Editing a minibinder against archaeal DnaJ

The target is the molecular chaperone DnaJ from Archaea.

Target sequence: MPTVKIKGFEVSVEPVKDSAHRRSVQFTNKIIEVLGKIGISVDDIEIEEEPSPMRKAPASARWYAEGTHCFYSYSRATKYVDNLQVVLKVLETEVNGISKGNKTREEFIDGYREEHDIEQERKDSREMLGLAHDHNDLNTINSAFKKKSLELHPDMPGGDTEKFKQLNKAHKTLRRELE

Starting binder: GEEERRRYFREFFKVYKEVLEESGNDLTYRVVKRKYEKKLEKLLKDPDVRFYFQEYLKMLFGL

Folding the sequences together gives this model.
Amino acid sequence: MPTVKIKGFEVSVEPVKDSAHRRSVQFTNKIIEVLGKIGISVDDIEIEEEPSPMRKAPASARWYAEGTHCFYSYSRATKYVDNLQVVLKVLETEVNGISKGNKTREEFIDGYREEHDIEQERKDSREMLGLAHDHNDLNTINSAFKKKSLELHPDMPGGDTEKFKQLNKAHKTLRRELE
Amino acid sequence: GEEERRRYFREFFKVYKEVLEESGNDLTYRVVKRKYEKKLEKLLKDPDVRFYFQEYLKMLFGL
Repeated sequence: MPTVKIKGFEVSVEPVKDSAHRRSVQFTNKIIEVLGKIGISVDDIEIEEEPSPMRKAPASARWYAEGTHCFYSYSRATKYVDNLQVVLKVLETEVNGISKGNKTREEFIDGYREEHDIEQERKDSREMLGLAHDHNDLNTINSAFKKKSLELHPDMPGGDTEKFKQLNKAHKTLRRELE
Repeated sequence: GEEERRRYFREFFKVYKEVLEESGNDLTYRVVKRKYEKKLEKLLKDPDVRFYFQEYLKMLFGL
């Protein structure tokens, strides 16, 4: 792979490894860390991947806190990575405000509340796992997830990244309902 | 590159079933990540492999 020198560093010209991609991973990790400071588990955070080849690609984060689904999105910058940096900065500001007593946790959650049809989501999640709409045994739900996640893994024949992500979301939805 | 990412994702996938089984009923990010880290300890000492591993976990957990 040919490299180019930029400010004394050798940089690969392969697009998959460019600095914008690595920076977006770093910003994602920082968002997780920031939300973790106020007790939000990684399992309750969702950060959308960059929509491939879109100008002004929006960046967004979703989190689940105290029974509430929250959402923030930003799309005014030209590049996804720059939009994601804004998302990080907004969440840093909010969490710092909570830590300093300038804002309550309840005010933060209310300010970012996203509307959800939770009953439809629970129904869809059971369908995705191949379960009856009234199924409520968490052990069986976990087993169904394990089996389907092996089948849908992108490296399997018939696997699919988007379906795999949807399966994971379905599993999280049902665990939240039944835990 | 892309071929390198795909190669490492396949390496991570080889142990996925075992990781799920060892995680029991606790299929949270923290537990699954920890099980993976034990099985891939030597590979994950390489920062580039760790970068692809973080990307892999994002795929697994919708991050």

All structures and binding effects here are computed estimates, which only experiments could confirm.

1. What does Y29R do in the binder's second helix? Prediction: Affinity is computed to be much lower, and the starting binder remains the working design. Y29 rests against target V42 and makes a backbone hydrogen bond to target D43. The variant cannot be placed reliably, perhaps because a flexible, charged arginine covers valine less well than an aromatic ring does.

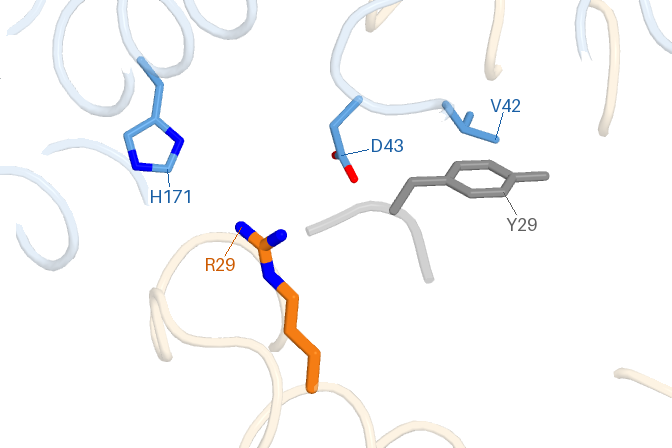
Y29R laid onto the earlier pose near target V42, D43 and H171, with the old side chain gray, the new one orange and target residues blue. The close-ups each come from a single predicted structure, whose polar contacts are dashed; the text goes by what most predictions agree on, which may be fewer bonds.

2. How does N25Y+L60V, in the loop after the first helix and in the third helix, fare? Prediction: The modelled interface deteriorates sharply, so neither edit is kept. N25 hydrogen-bonds to target N139, while L60 touches target F164 and bonds through its backbone to target N168. No dependable pose emerges. Tyrosine's bulk or valine's shorter reach could be responsible.

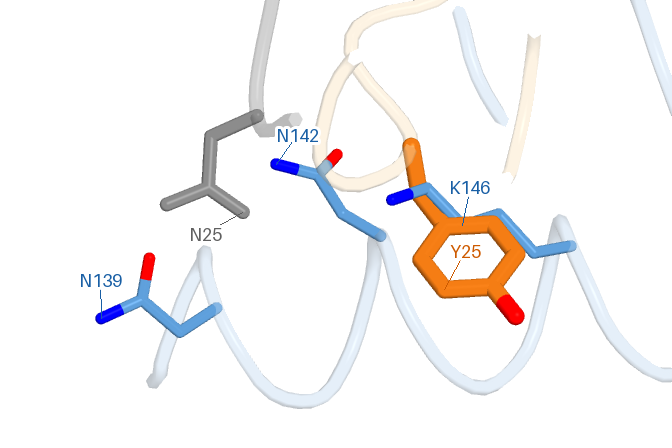
N25Y laid onto the earlier pose near target N139, N142 and K146.

3. What follows from E4Q, early in the first helix? Prediction: Predicted affinity is essentially unchanged, and E4 stays. Neither side chain makes lasting contact with the target, which may be why removing the charge matters little. Elsewhere, binder L27 loses touch with target N142, and binder F51 with target H21.

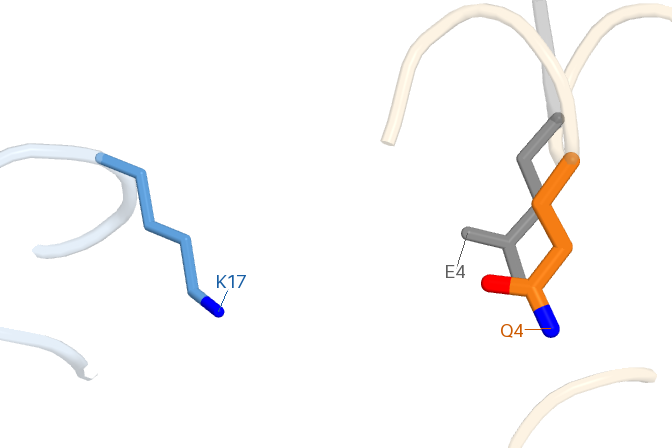
E4Q, shown with target K17.

4. What is the effect of L27R+M59K, in the loop and third helix? Prediction: The calculation strongly disfavors the pair, which is dropped. L27 nestles among target N142, K146 and H171, and M59 lies against target P154. The variant's placement is uncertain. Both edits put positive charge where a nonpolar side chain sat, and R27 might be repelled by target K146, but their effects cannot be separated.

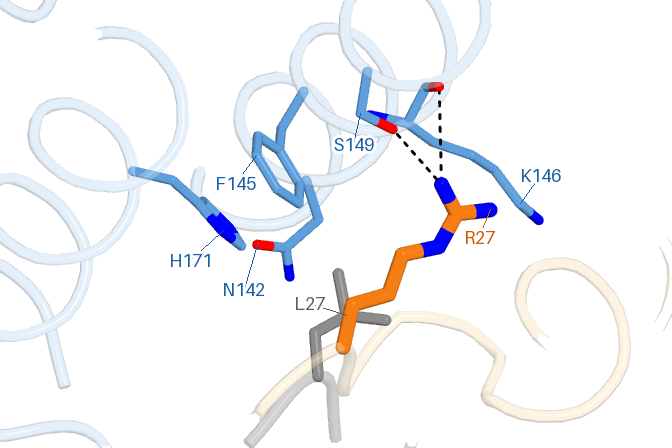
L27R, shown with target N142, F145, K146, S149 and H171.

5. How does the second helix respond to Y29P? Prediction: Predicted affinity decreases, and Y29 is retained. Tyrosine's contacts with target V42 and D43 give way to an unreliable pose. Proline lacks both the aromatic ring and a backbone NH, so lost packing or an altered backbone may be the cause.

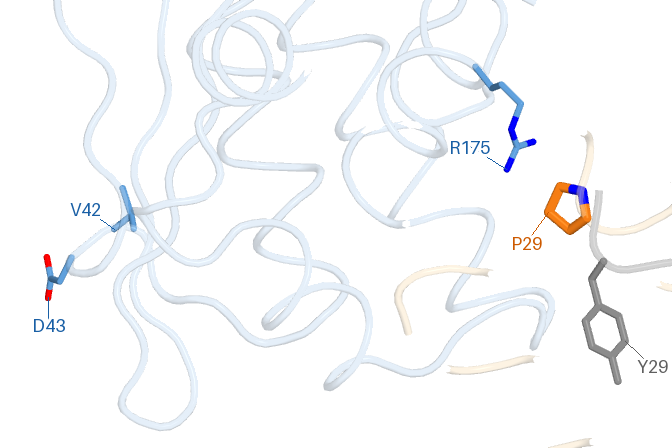
Y29P, shown with target V42, D43 and R175.

6. What happens with K58F in the third helix? Prediction: The modelled interface improves greatly, and this variant becomes the working design. Lysine touches only target T28, whereas phenylalanine reaches target V25, T28 and I32. These line one face of a helix, and the ring probably covers their nonpolar surfaces better than a charged side chain can.

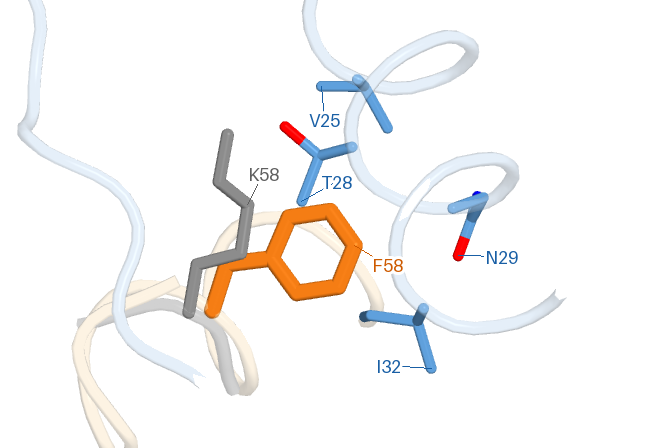
K58F, shown with target V25, T28, N29 and I32.

7. What comes of G24E+N25W in the loop? Prediction: Predicted affinity is far lower, so both edits are set aside. E24 preserves glycine's backbone hydrogen bond to target K146. In the working design, N25 hydrogen-bonds to target N139 and N142 and, through its backbone, to R175; W25 merely touches the two asparagines. Binder L20, M59 and G62 also lose contacts. The missing hydrogen bonds plausibly matter, though replacing glycine could also strain the loop.

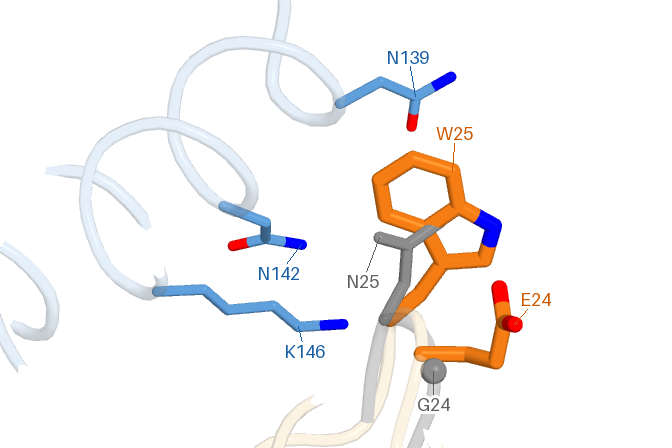
G24E+N25W, shown with target N139, N142 and K146.

8. How does Y29W+F58L, in the second and third helices, compare? Prediction: The pair is computed to be unfavorable and is not adopted. W29 keeps tyrosine's contacts with target V42 and D43, but L58 touches only target T28, giving up V25 and I32. Binder G62 loses its backbone bond to target I47, and binder L63 trades target V42 for E46. Reduced coverage at position 58 is a reasonable explanation, although neither edit is isolated.

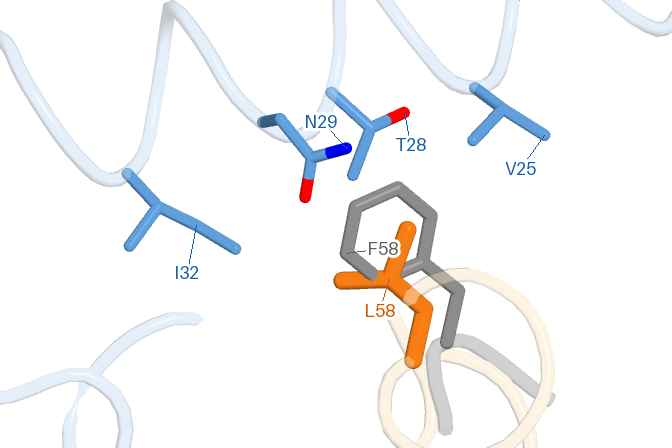
F58L, shown with target V25, T28, N29 and I32.

9. What does L20F change in the first helix? Prediction: Predicted affinity is lower, and leucine stays. L20 touches target K146 and L150 and makes a backbone hydrogen bond to K146. Phenylalanine meets target F145 and S149 instead, without that bond. The larger ring seems to need a different seat.

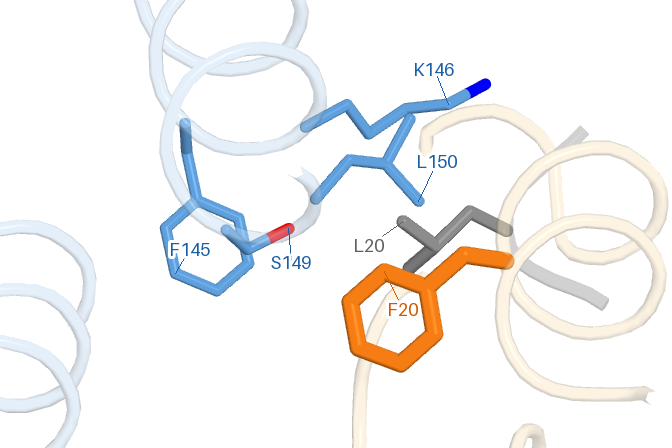
L20F, shown with target F145, K146, S149 and L150.

10. Where does E11K+F13L, both in the first helix, lead? Prediction: Predicted affinity increases, and both edits enter the working design. Position 11 has no persistent target contact before or after, and L13 touches target H153, D155 and M156 just as phenylalanine does. These contacts do not explain the gain, and neither edit can be credited alone.

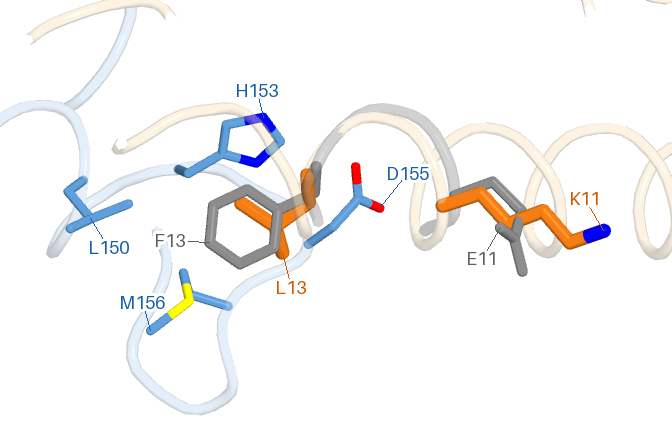
E11K+F13L, shown with target L150, H153, D155 and M156.

11. What is the result of N25L in the loop? Prediction: The edit is computed to be highly unfavorable and is discarded. Leucine still touches target N139 and N142 and retains the backbone bond to R175, but asparagine's hydrogen bonds to N139 and N142 disappear. Since the side chains are similar in size, this single edit suggests that the polar amide is what counts.

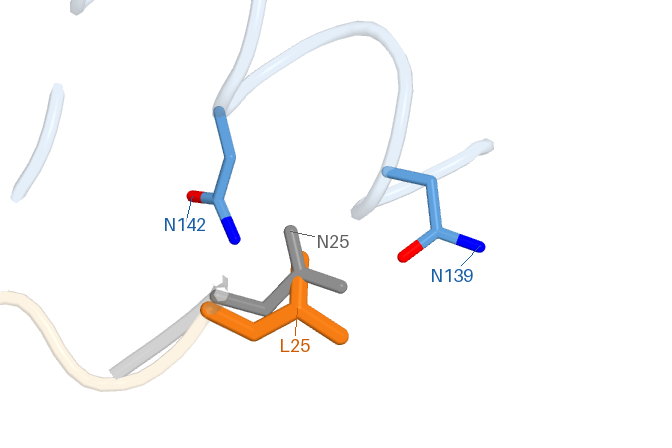
N25L, shown with target N139 and N142.

12. How does T28M+F58W, in the loop and third helix, perform? Prediction: Predicted affinity decreases steeply, leaving the working design as it is. Binder T28 lies against target D43, and F58 now covers target V25, T28, N29 and I32. The variant has no trustworthy pose. Either larger side chain might crowd its site.

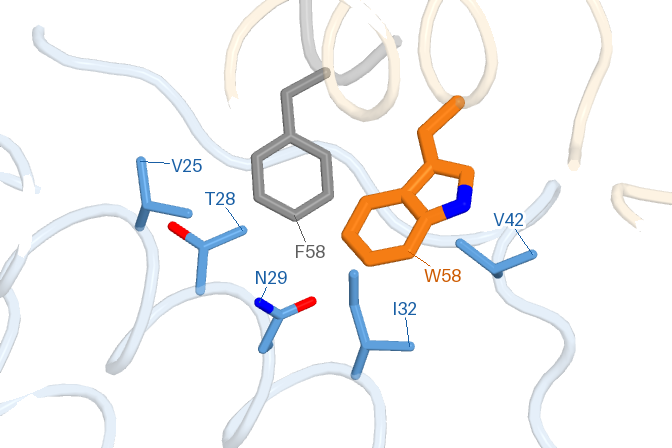
F58W laid onto the earlier pose near target V25, T28, N29, I32 and V42.

13. What does L20F do in the first helix now that K11 and L13 are present? Prediction: The modelled interface deteriorates markedly, and L20 is kept. Leucine's contact and backbone bond with target K146 vanish, and the ring settles against target S149 and F164. As in step 9, phenylalanine gives up K146, suggesting that leucine's shape better preserves this anchor.

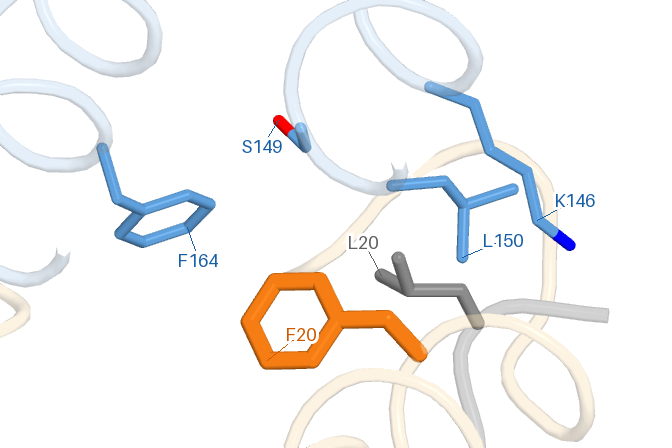
L20F, shown with target K146, S149, L150 and F164.

14. What about L27Y in the loop? Prediction: The calculation disfavors it, so it is not carried forward. L27 fits among target N142, F145, K146 and H171, while tyrosine touches only F145. Backbone bonds from binder L20 to target K146 and from binder F61 to target K172 are also lost. The long, flat side chain may fit poorly and shift the binder.

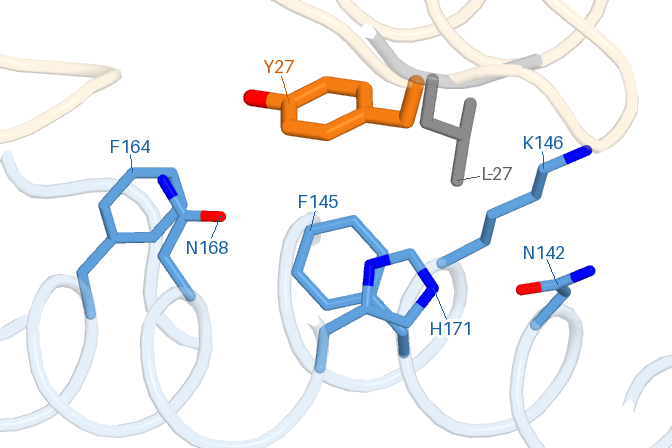
L27Y, shown with target N142, F145, K146, F164, N168 and H171.

15. What happens with Y16M+F61D, in the first and third helices? Prediction: Predicted affinity is much lower, and the working design stands. Y16 hydrogen-bonds to target S149 and lies against S149, L150 and H153; F61 makes a backbone bond to target K172. The variant cannot be positioned with confidence. Methionine lacks tyrosine's ring and hydroxyl, and aspartate might unsettle the helix, so either could contribute.

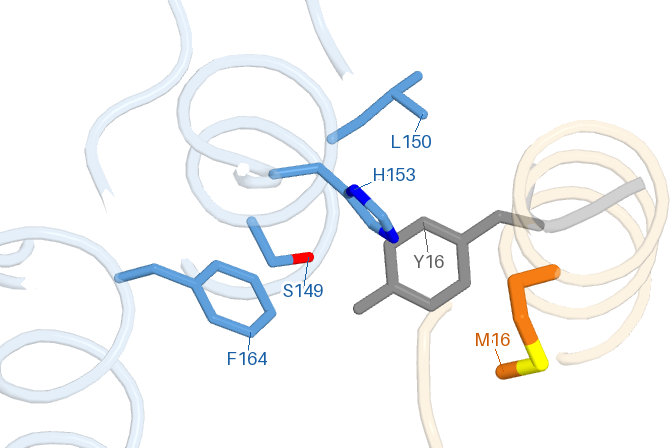
Y16M laid onto the earlier pose near target S149, L150, H153 and F164.

The best design overall comes from step 10 and carries E11K+F13L+K58F. Its interface is modelled with confidence, and its predicted affinity is far higher than the starting binder's.

Final binder: GEEERRRYFRKFLKVYKEVLEESGNDLTYRVVKRKYEKKLEKLLKDPDVRFYFQEYLFMLFGL

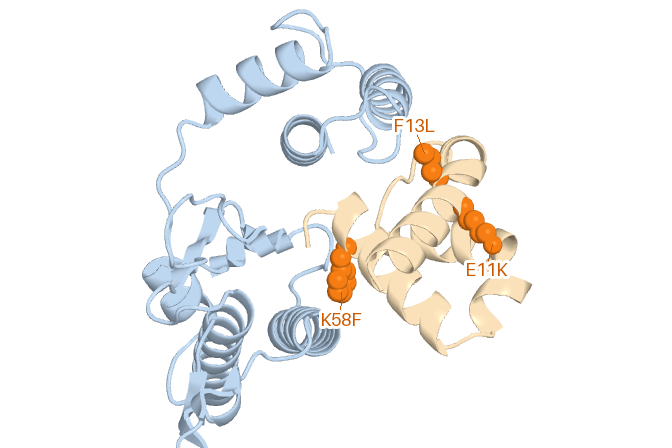
The final complex, with the target pale blue, the binder pale orange and side chains that differ from the start as orange spheres.

Against this target, the predictions favor phenylalanine at binder position 58, covering the helix face formed by target V25, T28, N29 and I32. They also favor asparagine at binder position 25 for hydrogen bonds to target N139 and N142, leucines at 20 and 27 beside target K146, and tyrosine at 29 against target V42. Binder L13, by target H153, D155 and M156, is favored together with K11.

Other interface positions are never edited alone, so their needs are less certain. They include binder Y16 at target S149, binder D48 in a salt bridge with target R22, and binder Y56, M59 and L60 at target H153, P154 and F164, respectively.

The calculations argue against aromatic rings at binder positions 20 and 27, losing the amide at 25, and arginine or proline at 29. Leucine and tryptophan at 58 are disfavored only in paired edits. Overall, the predictions favor nonpolar side chains sized to each patch, with the loop's hydrogen bonds left intact.